# Substitutions in a minibinder against a LysM domain-containing protein

The target is a LysM domain-containing protein, or possibly one domain of it, from the Closterium peracerosum-strigosum-littorale complex: MWPFGNPEKPQALPLRHEGGRSYYDVQLGDNLTKIAGQLGSTVEILMQANALRSDLLRPGQSLWVPRTYTIAKGDTLYAIAREHDTTVDAIMQINNIQDANLIHTGDIILLP

The starting design is a minibinder of 73 residues: QLSPEENARLRRNARKLLRQARRRLEAAGVMSEEEINELMDKYDEELDRSESGVSAFALGLHIRQQVNERISQ

The binder meets the target mainly through helices 1 and 3. From helix 1, Arg9, Leu10 and Asn13 gather around target Glu44, while Arg24 reaches target Gln98. From helix 3, Val54, Phe57 and Leu61 surround target Met47, Ala58 lies against target Arg53, and Arg64 and Asn68 meet target Asn96. Binder Leu2, in a loop, rests on target Thr33.

All structures and effects on binding described here are computed predictions, not measurements. Each mutant is compared with the reference, the best design so far, which is initially the starting design.

1. Changing phenylalanine 57 to asparagine causes a large predicted loss of affinity. In the reference, this helix 3 ring lies against target Glu44 and Met47, whereas the mutant cannot be placed reliably on the target. A small polar amide is probably a poor replacement for a broad nonpolar face beside methionine.

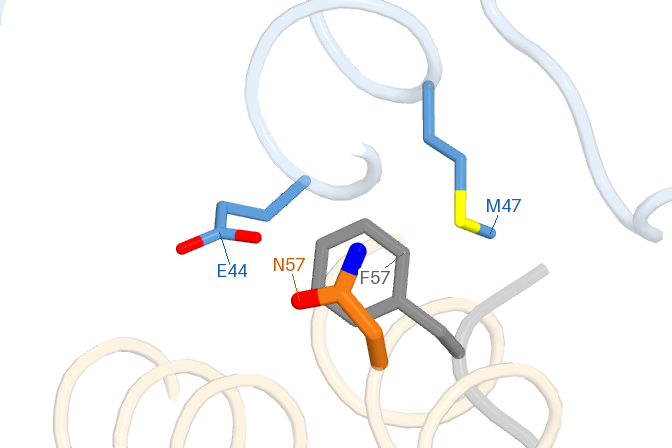
Phenylalanine 57 (gray) to asparagine (orange), with target Glu44 and Met47 in blue. Dashes in these pictures mark polar contacts in a single prediction; the text counts only contacts that most of the models share.

2. Asparagine 13 to threonine and alanine 58 to isoleucine together decrease predicted affinity sharply. The original residues hydrogen-bond to target Glu44 and touch target Arg53, respectively, and no dependable complex emerges without them. Threonine may be too short or isoleucine too bulky, but the two effects cannot be separated.

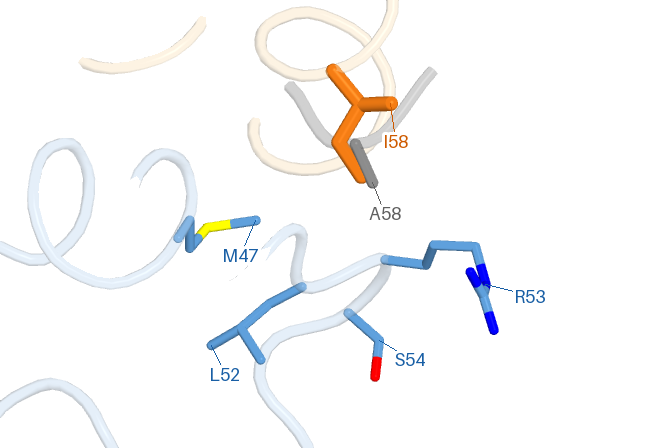
Alanine 58 to isoleucine, with target Met47, Leu52, Arg53 and Ser54.

3. With leucine 61 changed to phenylalanine, the predicted loss is large. Leucine, on helix 3, contacts target Met47 and Gln48; the ring keeps Gln48 but trades Met47 for Ala51. Binder Arg24 also loses its hydrogen bond to target Gln98. Both side chains are hydrophobic, so shape seems to matter at this position.

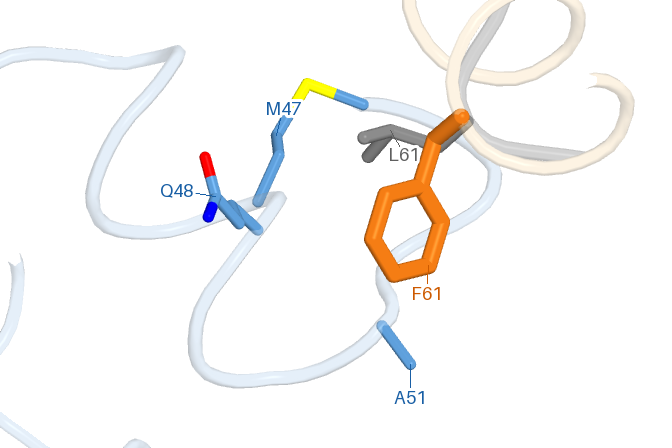
Leucine 61 to phenylalanine, with target Met47, Gln48 and Ala51.

4. The substitution of leucine 10 to lysine greatly decreases predicted affinity. Leucine extends from helix 1 to cover target Val43 and Glu44, and the mutant has no well-defined binding position. Although lysine could in principle pair with the glutamate, a charge beside the nonpolar valine is probably costly.

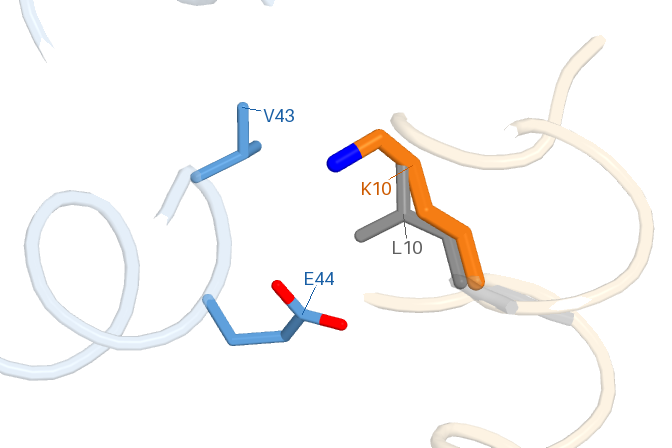
Leucine 10 to lysine, overlaid on the reference pose, with target Val43 and Glu44.

5. Arginine 9 to alanine gives a large predicted loss. The helix 1 arginine forms a salt bridge with target Glu44, which a methyl group cannot do, and the mutant's placement is uncertain. The charge pair may help to anchor this helix.

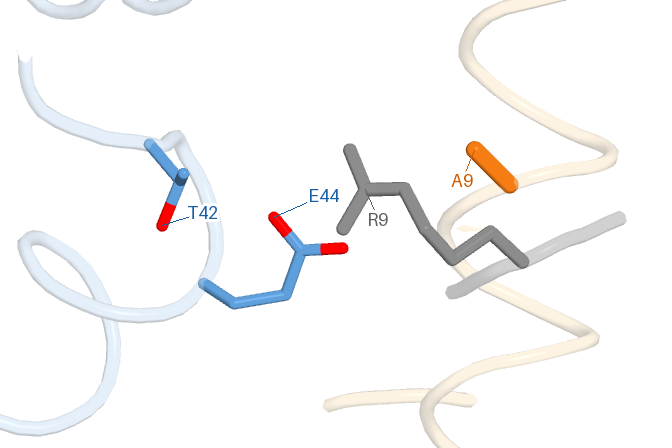
Arginine 9 to alanine, with target Thr42 and Glu44.

6. On changing alanine 58 to arginine, predicted affinity decreases steeply. The new side chain still touches target Arg53, but brings two positive charges close together. The binder shifts, with its Leu2 leaving target Thr33 and its Arg24 leaving target Gln98. Repulsion, bulk or both could be responsible.

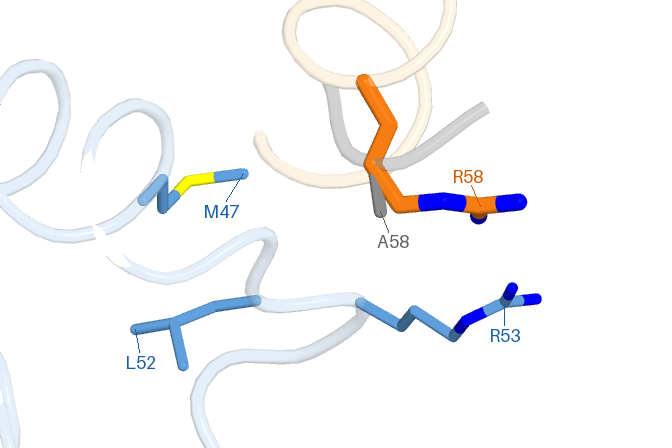
Alanine 58 to arginine, with target Met47, Leu52 and Arg53.

7. Alanine 58 to glutamate also produces a large predicted loss. Glutamate stays against target Arg53 and adds a salt bridge to it, yet binder Leu2 loses target Thr33 and binder Arg24 loses its hydrogen bond to target Gln98. Since both charges fare badly, as does the mutant containing isoleucine, the likeliest requirement is a small side chain.

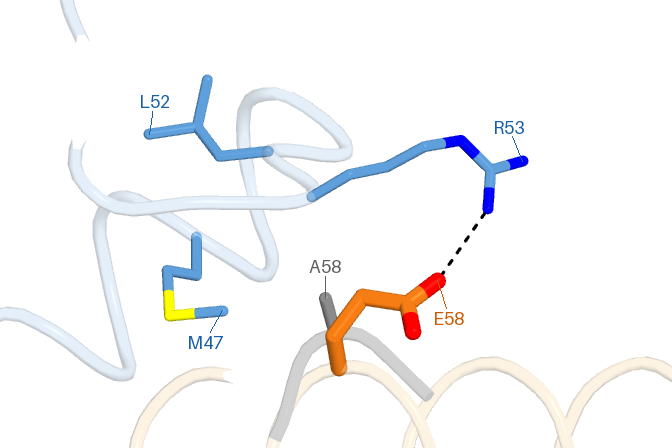
Alanine 58 to glutamate, with target Met47, Leu52 and Arg53.

8. Combining leucine 10 to histidine with arginine 24 to leucine greatly decreases predicted affinity. No reliable complex shows what becomes of the old contacts with target Val43, Glu44 and Gln98. Histidine is more polar than the leucine it replaces, and a leucine side chain cannot hydrogen-bond to Gln98, but neither substitution can be singled out.

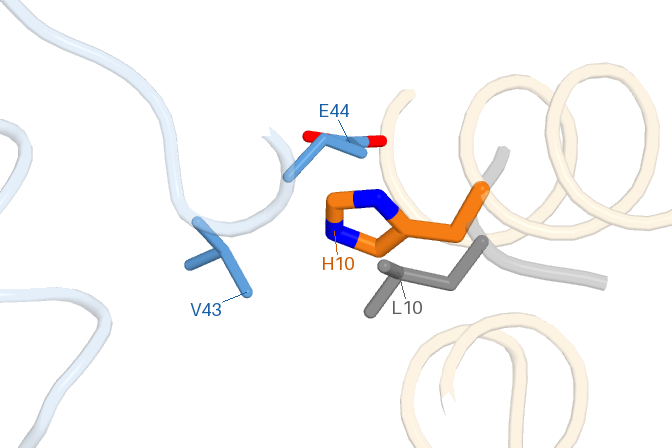
Leucine 10 to histidine, with target Val43 and Glu44.

9. For leucine 10 to glutamate, the predicted loss is again large. The mutant finds no convincing position on the target. In the reference arrangement, its carboxylate would lie beside nonpolar target Val43 and like-charged Glu44. Taken with the lysine result, this suggests that the site prefers a hydrophobic group to either charge.

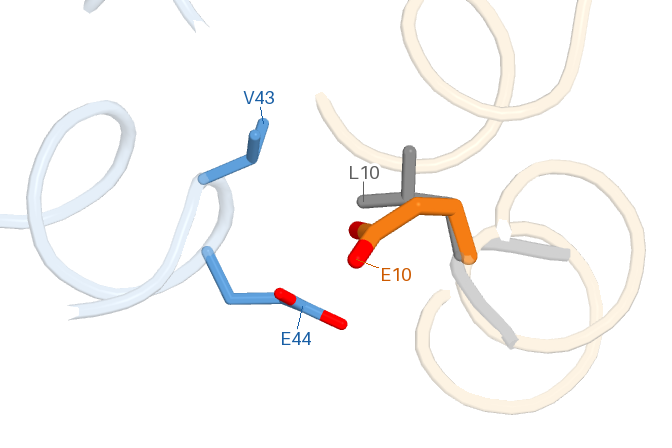
Leucine 10 to glutamate, overlaid on the reference pose, with target Val43 and Glu44.

10. Arginine 9 to tyrosine, made with histidine 62 to aspartate, decreases predicted affinity. Tyrosine replaces the salt bridge to target Glu44 with a hydrogen bond and leans on target Pro3, while binder Leu10 loses target Val43. Position 62, on helix 3, only grazes target Arg53 before and after. The missing charge pair is a plausible cause, though the aspartate may contribute.

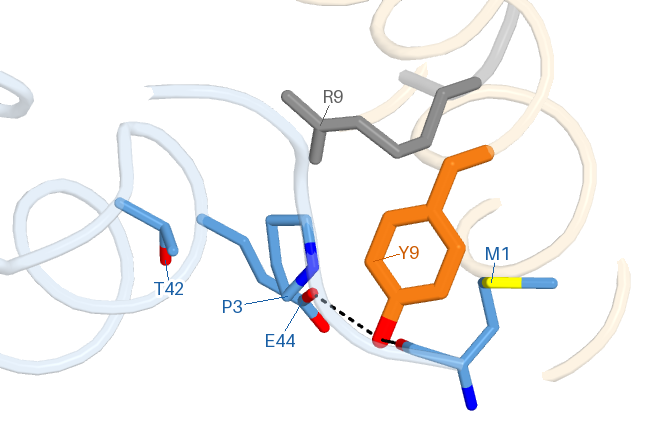
Arginine 9 to tyrosine, with target Met1, Pro3, Thr42 and Glu44.

11. A mutant carrying phenylalanine 57 to proline and leucine 61 to tryptophan shows a large predicted loss. Both original residues contact target Met47, and the new complex cannot be modelled with confidence. Proline may distort helix 3 and tryptophan may be too large, although their separate effects are unknown.

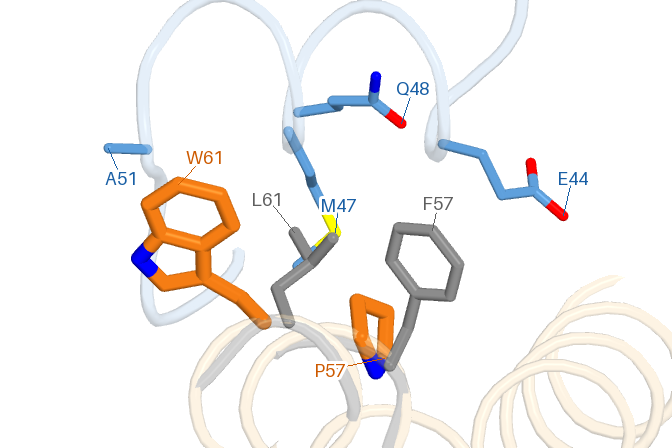
Leucine 61 to tryptophan and phenylalanine 57 to proline, overlaid on the reference pose, with target Glu44, Met47, Gln48 and Ala51.

12. Changing arginine 9 to histidine sharply decreases predicted affinity. The salt bridge to target Glu44 becomes a hydrogen bond, and binder Arg24 no longer hydrogen-bonds to target Gln98. Histidine is shorter and mostly neutral, so arginine's reach and charge both appear useful.

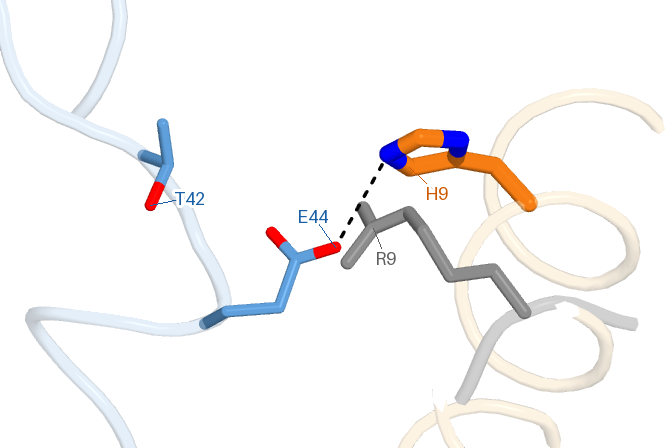
Arginine 9 to histidine, with target Thr42 and Glu44.

13. Leucine 61 to isoleucine results in a predicted loss. Isoleucine holds on to target Met47 but gives up Gln48, perhaps because it branches closer to the backbone. The penalty is smaller than with phenylalanine, which suggests that Met47 is the more valuable contact.

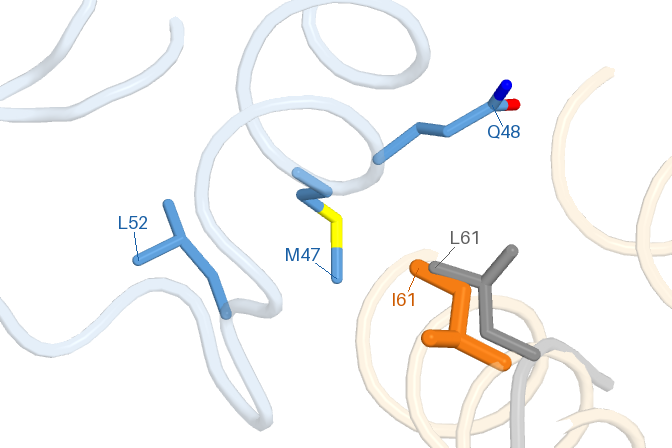
Leucine 61 to isoleucine, with target Met47, Gln48 and Leu52.

14. With arginine 9 changed to glutamate, predicted affinity decreases greatly. The salt bridge gives way to a marginal contact with target Glu44, and binder Leu61 comes away from target Met47. Reversing the charge removes an attraction and probably adds repulsion. The starting design remains the reference.

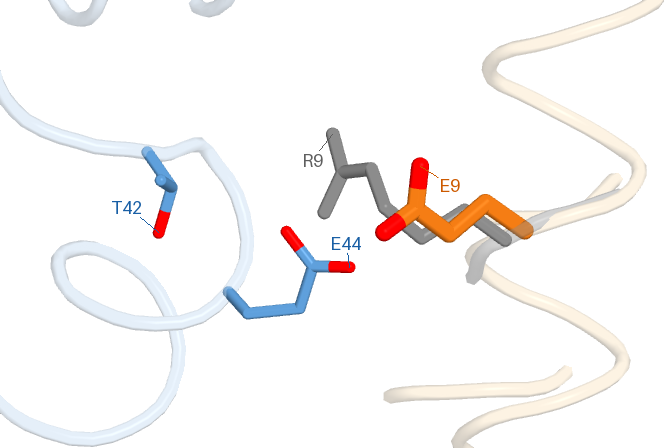
Arginine 9 to glutamate, with target Thr42 and Glu44.

15. Changing arginine 24 to glutamine increases predicted affinity, and this mutant becomes the reference. Glutamine still lies against target Gln98, though without the hydrogen bond. Elsewhere on helix 1, Lys16 gains a salt bridge to target Asp107, and Arg23 gains packing and a hydrogen bond with target His104. Binder Leu2 loses its hold on target Thr33. The shorter, neutral side chain may let the helix settle so that its other residues engage the target.

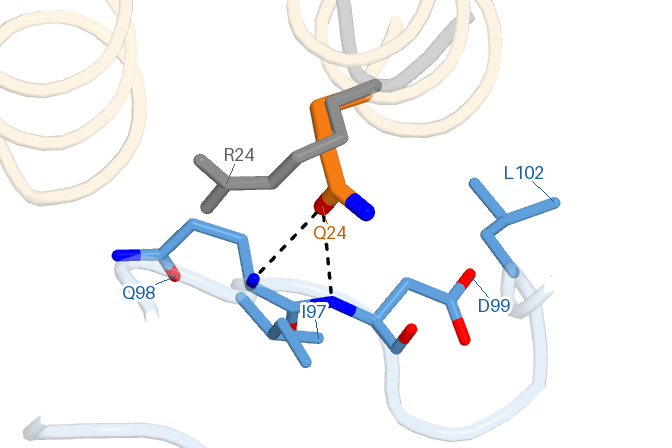
Arginine 24 to glutamine, with the earlier binder overlaid on the mutant's pose beside target Ile97, Gln98, Asp99 and Leu102.

16. Leucine 10 to alanine, made in the Gln24 reference, brings a predicted loss. Alanine touches target Glu44 and makes a backbone hydrogen bond with it, but does not reach Val43. Binder Leu2 now meets that valine, binder Arg9 meets target Thr42, and binder Arg64 hydrogen-bonds to the backbone of target Asn95. These additions apparently cannot replace leucine's nonpolar bulk.

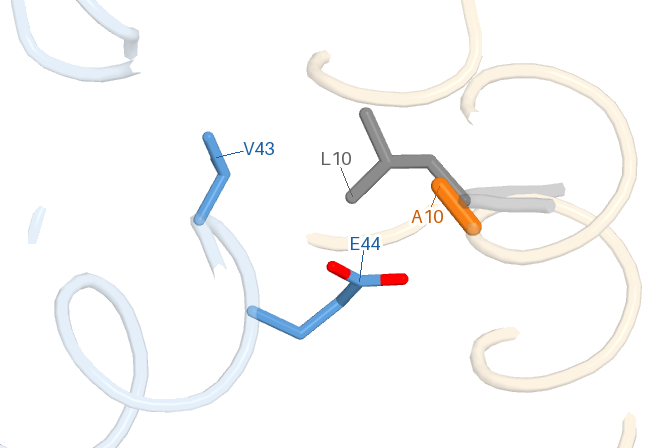
Leucine 10 to alanine, with target Val43 and Glu44.

17. The substitution of leucine 61 to tyrosine decreases predicted affinity steeply. Like phenylalanine, tyrosine retains target Gln48 and loses Met47, and a new hydrogen bond from binder Arg64 to the backbone of target Asn95 does not compensate. Aromatic rings seem unable to fit against both residues as leucine does.

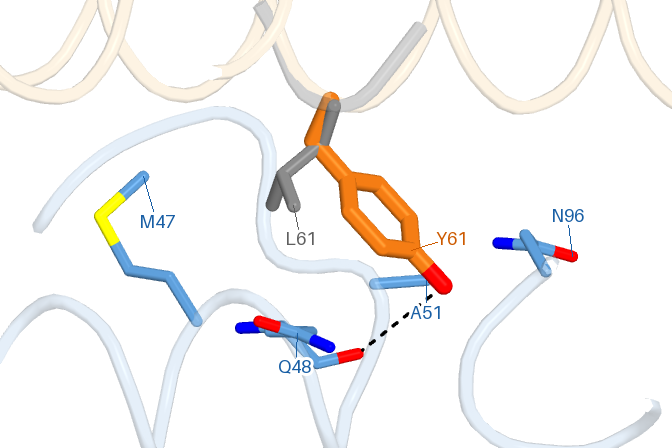
Leucine 61 to tyrosine, with target Met47, Gln48, Ala51 and Asn96.

18. Together, leucine 2 to lysine and glutamine 20 to tryptophan give a large predicted loss. In the reference, Leu2 only brushes target Thr33 and Asp55, and Gln20, on helix 1, scarcely reaches target Asp107. Lysine now hydrogen-bonds to Thr33 and forms a salt bridge with Asp55, tryptophan lies on target Asn96 and Ile97, and binder Glu6 also engages Thr33. Binder Lys16 loses its salt bridge to Asp107, but the contacts do not readily explain so large an effect.

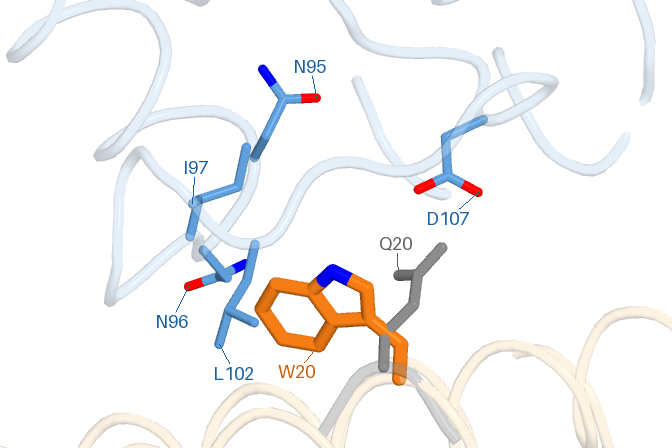
Glutamine 20 to tryptophan, with target Asn95, Asn96, Ile97, Leu102 and Asp107.

19. Pairing leucine 2 to phenylalanine with glutamine 20 to aspartate gives a predicted gain, and both substitutions are kept. Where leucine made only glancing contact, the ring rests on target Val43 and Asp55. Aspartate has no stable contact with the target. Binder Arg64 gains a hydrogen bond to the backbone of target Asn95, while binder Arg23 loses its hydrogen bond to target His104 and binder Asn68 its packing against target Asn96. Added nonpolar cover for Val43 is a reasonable explanation, but neither substitution is tested alone.

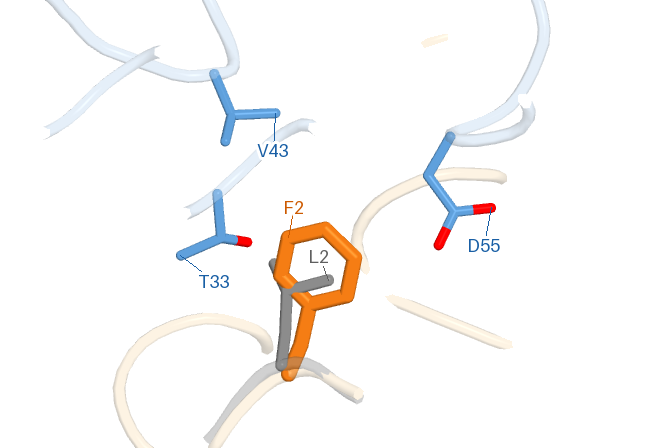
Leucine 2 to phenylalanine, with target Thr33, Val43 and Asp55.

The best design overall is mutant 19, which carries leucine 2 to phenylalanine, glutamine 20 to aspartate and arginine 24 to glutamine. Its predicted affinity is far higher than that of the starting design, and its interface is modelled with confidence.

Its sequence is: QFSPEENARLRRNARKLLRDARRQLEAAGVMSEEEINELMDKYDEELDRSESGVSAFALGLHIRQQVNERISQ

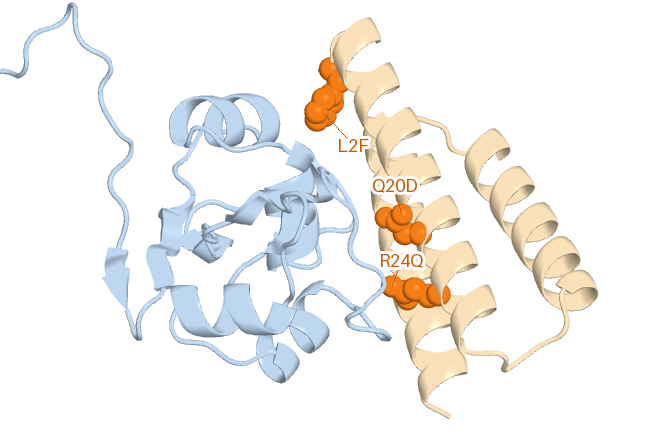
The whole final complex, with the target in pale blue, the binder in pale orange and the side chains that differ from the start as orange spheres.

The predictions favor a binder built around target Glu44 and Met47. On helix 1, they prefer a long, positive arginine at position 9 to pair with Glu44 and a hydrophobic leucine at 10 to cover target Val43. On helix 3, they prefer phenylalanine at 57 against Met47, leucine at 61 to span target Met47 and Gln48, and a small alanine at 58 beside target Arg53. Binder Asn13, Val54, Arg64, Asn68 and Ile71 add further contacts, although none is varied on its own.

At the edges of the site, the predictions favor glutamine over arginine at binder position 24, which comes with a salt bridge from binder Lys16 to target Asp107, and the combination of Phe2 and Asp20 over Lys2 and Trp20. They argue against removing or reversing the charge at 9, charging or shrinking 10, placing a small polar residue at 57, enlarging 58, and using an aromatic or beta-branched residue at 61. At these central positions, a new hydrogen bond or salt bridge is not predicted to make up for a side chain of unsuitable size or charge.